# A nanobody against a bacterial SDR family oxidoreductase

The starting design is a nanobody that lies across one helix of its target, an SDR family NAD(P)-dependent oxidoreductase from Pseudomonadota. All structures and effects described here are computed, and none has been checked by experiment.

Target sequence, possibly only part of the enzyme: MPNKIILVTGSSSGFGRLTAEALGRAGHTVYAAMRDVAGRNAQNAAELSAIESTDIRPIELDVQSEPSTKAAVEKIIAESGQADVVVHDAGHMMFGPAEAFTPE

Starting nanobody: QVQLQESGGGLVQPGGSLRLSCAASGLTIRNAAISWYRQAPGKERELVATTFGRSGSTQYADSVKGRFTISRDNAKNTVSLQMNSLKPEDTAVYYCNLLDSRGYEISQYWGQGTQVTVSS

Co-folded model of the target and the binder:
Amino acid sequence: MPNKIILVTGSSSGFGRLTAEALGRAGHTVYAAMRDVAGRNAQNAAELSAIESTDIRPIELDVQSEPSTKAAVEKIIAESGQADVVVHDAGHMMFGPAEAFTPE
Amino acid sequence: QVQLQESGGGLVQPGGSLRLSCAASGLTIRNAAISWYRQAPGKERELVATTFGRSGSTQYADSVKGRFTISRDNAKNTVSLQMNSLKPEDTAVYYCNLLDSRGYEISQYWGQGTQVTVSS
Repeated sequence: MPNKIILVTGSSSGFGRLTAEALGRAGHTVYAAMRDVAGRNAQNAAELSAIESTDIRPIELDVQSEPSTKAAVEKIIAESGQADVVVHDAGHMMFGPAEAFTPE
Repeated sequence: QVQLQESGGGLVQPGGSLRLSCAASGLTIRNAAISWYRQAPGKERELVATTFGRSGSTQYADSVKGRFTISRDNAKNTVSLQMNSLKPEDTAVYYCNLLDSRGYEISQYWGQGTQVTVSS
């Protein structure tokens, strides 16, 4: 049984989107991070969240903004308790909230 | 046949409130992503609010945060938009949008729209 809480950056298109979809279909809880979730990416976010039999949760994230990163981490922790894995657009992985999110 | 029926639009004074409703028939909304969009004359259509698919989490455009609340009632198969503290800038046609995914296909449905006019 999958039990990982995964944050995928760059989820609106390309590799990030394919990764978020694959992890969601594998049974993980996926936070599909993108910019402008309530703007230009609203349709992309809605599409990901509607994928049958998955738990994919669109979330606002600008990776170059510390306030945006903090808000995203706070939401993930509030909803799921932790983030187990972070997948960046280039496919690199980081483990654990302390190493992945370094929340202050 | 899938249909979205919007209601609740009208004329209201600045500072007033309206509640829009979107009733879906022909499918269940439980796992669907449902959004309200709006389009004012001469402007591009813009997202107002979304209640995301299975999780039910929500997102709002910055211009409406704190004033509008989207909610879903899966038992009644409806989504509502409570609009408080309305401003003239909120004047637009409001559309309900539903995305549903079965297997590898995503189906998209639009309502016909309901006019909201905020004017003194």

Residues are numbered sequentially along each chain, not by an antibody scheme. The binder's CDR2 sets F52 against target A45, A46, S49 and P58, while A33 in CDR1 also meets A46. In CDR3, L99 covers target A46 and E47, S101 reaches A50 and I51, and Q108 hydrogen-bonds to Q43. The binder's framework residue L47 rests on target A38 and A42.

Each step alters the current lead, the best design so far, and is compared with it.

## The footprint of CDR2 and CDR3

What happens when the binder takes F52→S/I106→N? The modelled interface deteriorates, and the starting design stays. F52 covers the target's helix and P58, and I106 leans on target E47, whereas the variant has no reliable placement. Both substitutions trade nonpolar surface for a polar group, a plausible cost, but their shares cannot be separated.

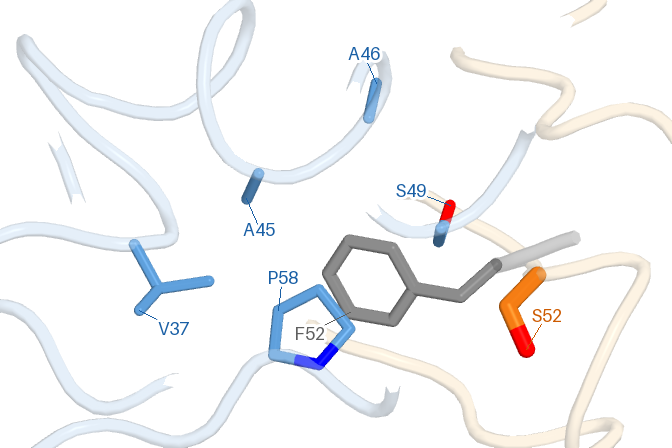
F52→S on the earlier pose near target A45, A46, S49 and P58, with the old side chain gray, the new one orange and target residues blue. Each close-up shows one of several predicted models, with close polar atoms joined by dashes; the text counts only contacts that most of the models share.

How does L99→D fare in CDR3? It is predicted to weaken binding and is dropped. The leucine lies against target A46 and E47, but with aspartate the binder cannot be positioned with confidence. A carboxylate here would probably be partly buried and repelled by the target's glutamate.

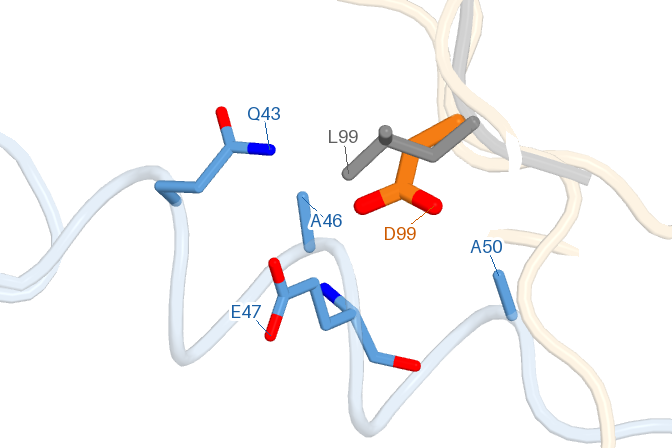
L99→D laid onto the earlier pose, with target Q43, A46, E47 and A50.

And S55→D, in the binder's CDR2? This variant is a poorer predicted binder, so serine remains. The serine touches target R57, which might seem to invite a salt bridge, yet no dependable pose emerges. The target's own D55 is nearby and may disfavor another negative charge.

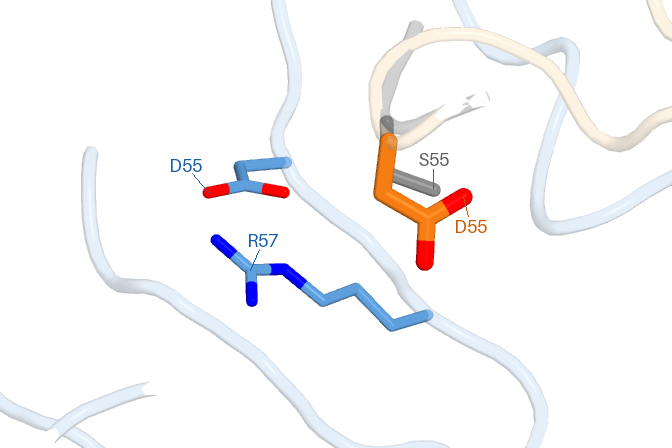
The binder's S55→D, with target D55 and R57.

What does Y104→I do to the binder? It is predicted to diminish binding and is set aside. The tyrosine only grazes target R25, yet the isoleucine variant's placement is uncertain. So faint a contact does not explain the result, although the ring might help shape CDR3.

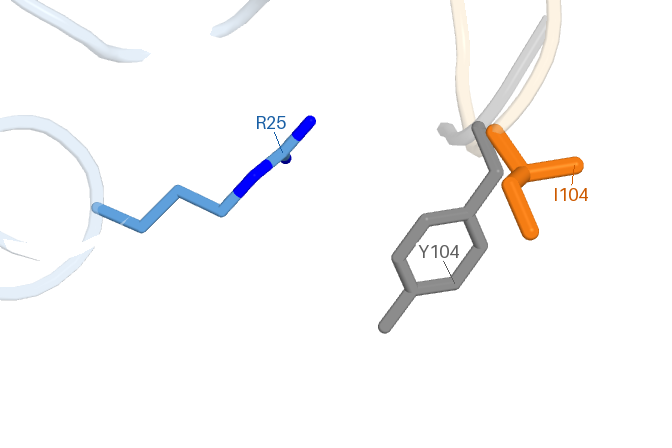
Y104→I laid onto the earlier pose, with target R25.

## The helix end and the loop beyond it

What follows from lengthening a CDR1 amide with N31→Q? The modelled interface improves, and this becomes the current lead. Asparagine only brushes target S49 and A50. Glutamine hydrogen-bonds to the backbone of target S49, I51 and T54 and lies against I51 and E52. Its extra methylene seems to bring the amide within reach of backbone groups exposed where the helix ends. The backbone of binder G103 also gains a hydrogen bond to target R25.

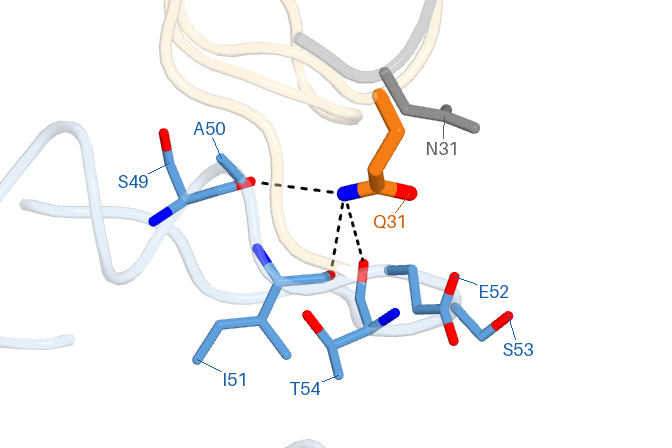
N31→Q, with the target stretch from S49 to T54.

How does the interface respond to S101→R in CDR3? The substitution is predicted to boost binding and is carried forward. Serine touches target A50 and shares a backbone hydrogen bond with E52. Arginine keeps both, forms a salt bridge with target E21, hydrogen-bonds to the backbone of E47 and lays its long chain along E47 and I51. These gains apparently outweigh the nearby positive charges of target R17 and R25, and the loss of a backbone hydrogen bond from binder G53 to target S49.

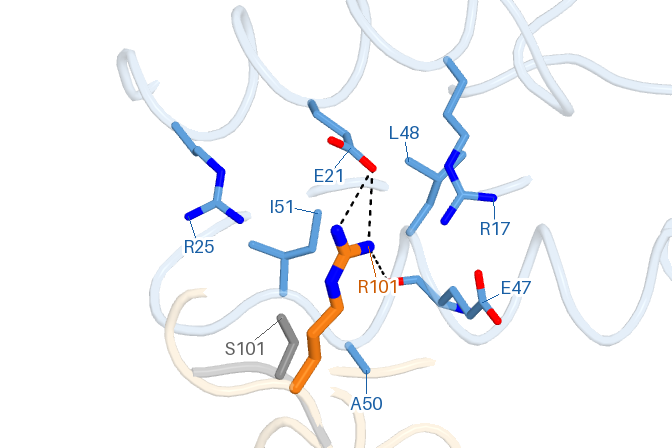
S101→R, with target R17, E21, R25, E47, A50 and I51.

What comes of giving the binder a side chain through G53→T? The result is a poorer predicted binder, and glycine stays. Where glycine hardly meets target S49, threonine hydrogen-bonds with it, and binder R54 gains a bond to the backbone of target T54. However, binder Q31 loses its hold on target I51 and E52. New bonds in one loop may not repay what they disturb in its neighbor.

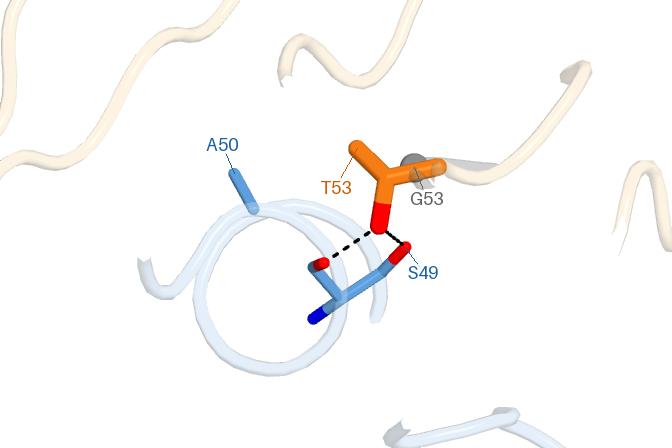
G53→T, with target S49 and A50.

## The alanine-rich face of the helix

Where does the binder pair F52→Y/L99→I take the design? Together they are predicted to strengthen binding, and both enter the current lead. Tyrosine keeps the ring's contacts with target A45, A46, S49 and P58, though not one with V37. Isoleucine stays against target E47 but draws back from A46, and binder Q31 gives up contacts with target I51 and T54. These losses do not account for the gain, and neither substitution can be credited alone.

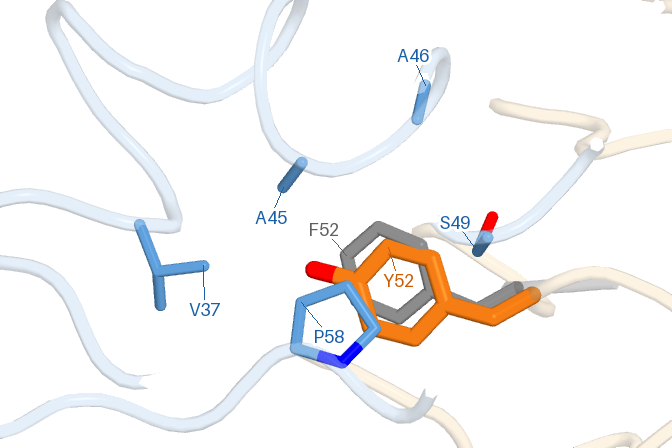
F52→Y, with target V37, A45, A46, S49 and P58.

What if that binder position changes again, by Y52→V? The modelled interface deteriorates, so tyrosine is kept. Valine still touches target S49 and P58 but no longer reaches A45 or A46. Binder Q31 recovers its lost contacts and Q59 bonds to the backbone of target P58, evidently without compensating. Alanines leave a shallow surface that a broad ring probably covers better than a short branched chain.

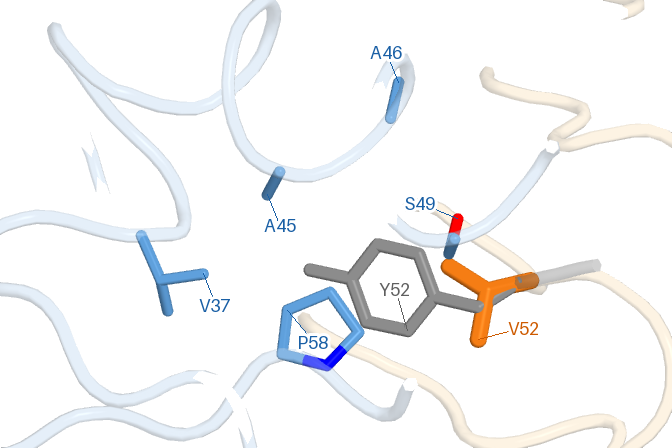
Y52→V, with target V37, A45, A46, S49 and P58.

How does I99→M work out in CDR3? It is predicted to weaken binding and is not retained. Isoleucine rests on target E47, while methionine spreads over Q43, A46, E47 and A50. Touching more of the target thus does not guarantee a better result. One possible reason is that a flexible chain pays more to be held still than a compact, branched one.

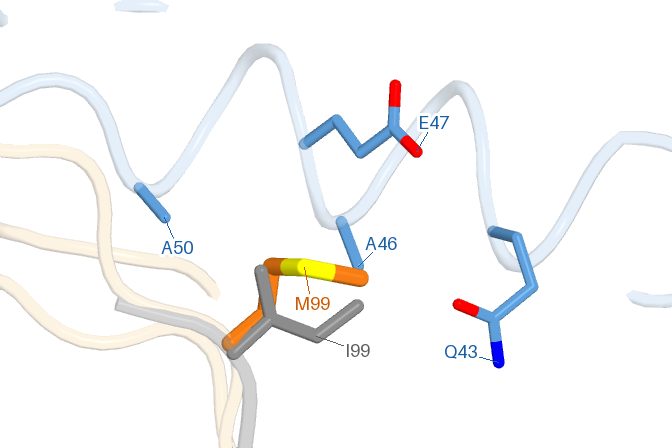
I99→M, with target Q43, A46, E47 and A50.

## The rim of the interface

What is the effect of R54→I in the binder's CDR2? Predicted binding is about the same, and the current lead keeps arginine. That residue skims target S49, S53 and T54, and isoleucine is just as loosely associated with S49, T54 and D55. With so little contact, charge seems to matter little here.

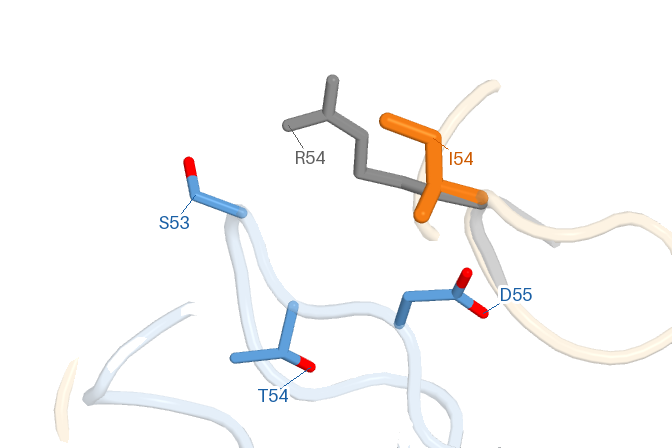
The binder's R54→I, with target S53, T54 and D55.

What about adding a methyl group to the binder with S57→T? The variant is a better predicted binder and takes over as the current lead. Serine sits at the fringe of target R57, and threonine makes similarly light contact with R57 and E79. The contacts offer little explanation, though a β-branched residue might steady this part of CDR2.

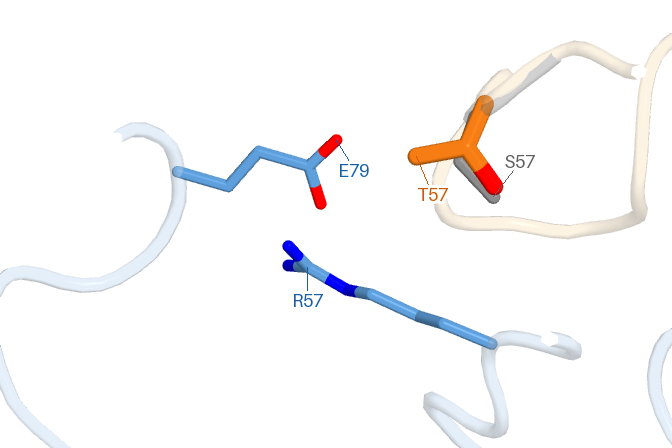
The binder's S57→T, with target R57 and E79.

How does a charge reversal in CDR3, D100→R, play out? The modelled interface holds roughly level, and aspartate stays. Either side chain only brushes target A50. Neighboring binder R102 settles against target E52, without an evident benefit.

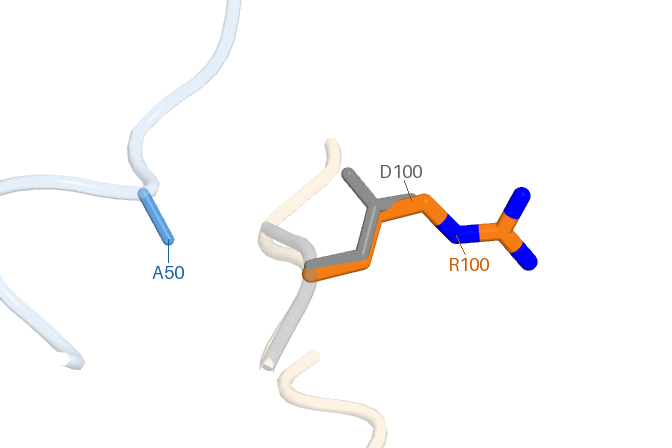
D100→R, with target A50.

## The CDR2 and CDR3 contacts along the helix

What does the binder make of Y52→D? This is predicted to diminish binding sharply, and it is discarded. Tyrosine spans target A45, A46, S49 and P58, whereas the aspartate variant finds no trustworthy pose. It likely suffers both from losing the ring and from placing a charge on a largely nonpolar patch.

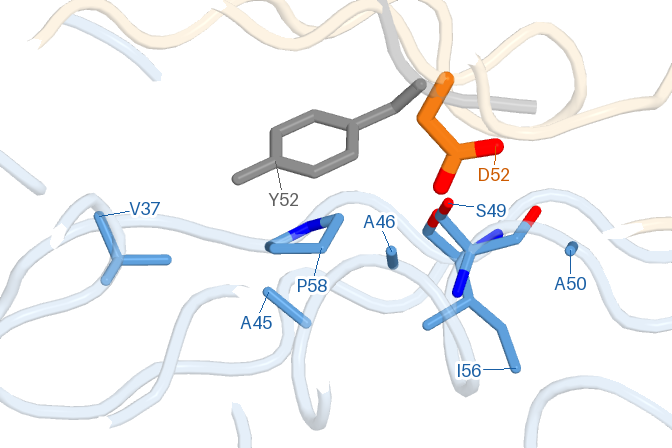
Y52→D laid onto the earlier pose, with target residues including A45, A46, S49 and P58.

And Y52→H at the same position? Predicted binding is essentially unchanged, so tyrosine remains. Histidine keeps target A45, S49 and P58, loses A46 and adds a hydrogen bond to S49. Binder G53 loses its own bond to S49, while binder Q59 exchanges contact with target A38 for a bond to the backbone of P58. Set beside valine and aspartate, this suggests that a flat ring matters more than strong hydrophobicity.

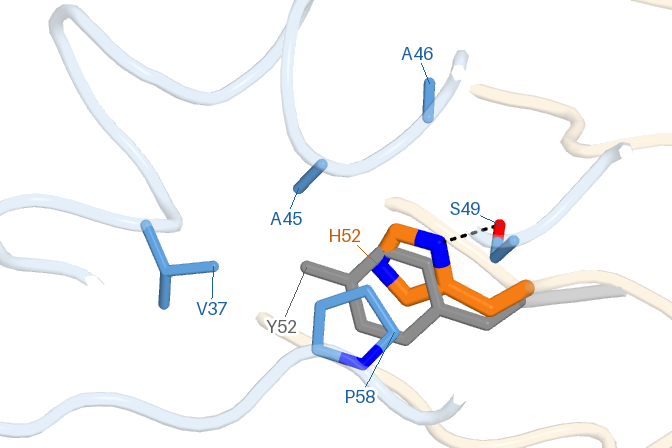
Y52→H, with target V37, A45, A46, S49 and P58.

What results from R101→F/R102→E in CDR3? The variant is a far poorer predicted binder, and neither substitution is kept. Binder R101 ties together target E21, E47 and the helix end, and R102 lightly touches target E52. In the variant the nanobody adopts a different pose, with F101 against target L7, T69 and V73 and E102 lacking a steady partner. Losing the R101 network is a plausible cause, but the added negative charge may also contribute.

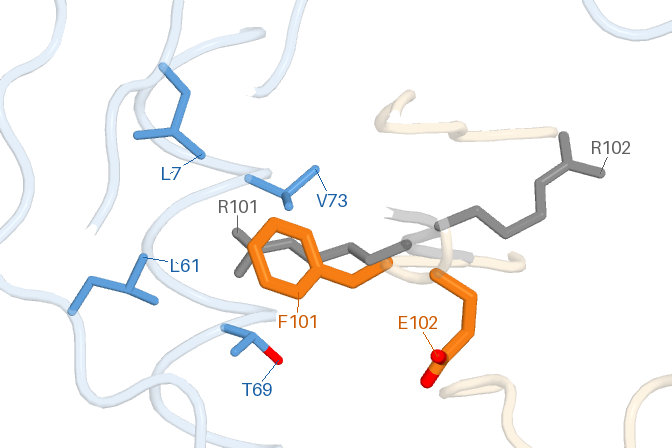
R101→F/R102→E, with the old binder laid onto the new pose and target L7, L61, T69 and V73 drawn.

## What this target wants from a binder

The best design overall carries N31→Q/F52→Y/S57→T/L99→I/S101→R. It is a far better predicted binder than the start, although its modelled interface is only moderately confident.

Final nanobody: QVQLQESGGGLVQPGGSLRLSCAASGLTIRQAAISWYRQAPGKERELVATTYGRSGTTQYADSVKGRFTISRDNAKNTVSLQMNSLKPEDTAVYYCNLIDRRGYEISQYWGQGTQVTVSS

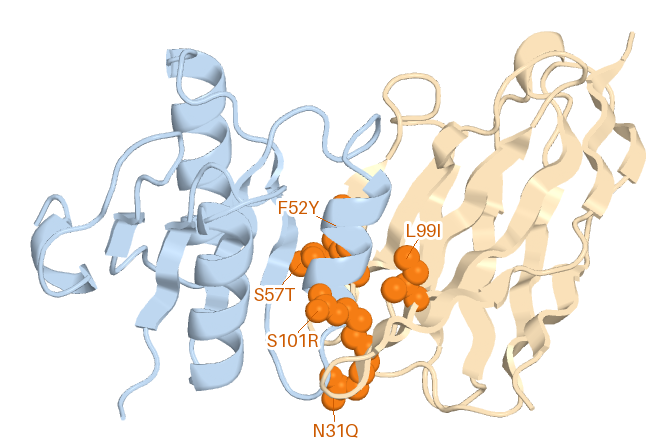
The whole final complex, with the target pale blue, the binder pale orange and the side chains that differ from the start as orange spheres.

The predictions favor covering the target's helix face while anchoring polar groups around its end. Binder position 52 suits an aromatic ring over target A45, A46, S49 and P58, with histidine comparable to tyrosine. Position 99 suits a branched aliphatic chain against target A46 and E47. Arginine at binder position 101 is favored for reaching target E21 and the backbone of E47. Glutamine at 31 reaches the backbone of the target's loop, bonding to S53 in the final model.

Around these, the predictions favor keeping the binder's G53, S55 and Y104 and using threonine at 57, while positions 54 and 100 tolerate the changes tried. They argue against aspartate at binder positions 52, 55 or 99, valine at 52, methionine at 99, and replacing R101 and R102 together with phenylalanine and glutamate.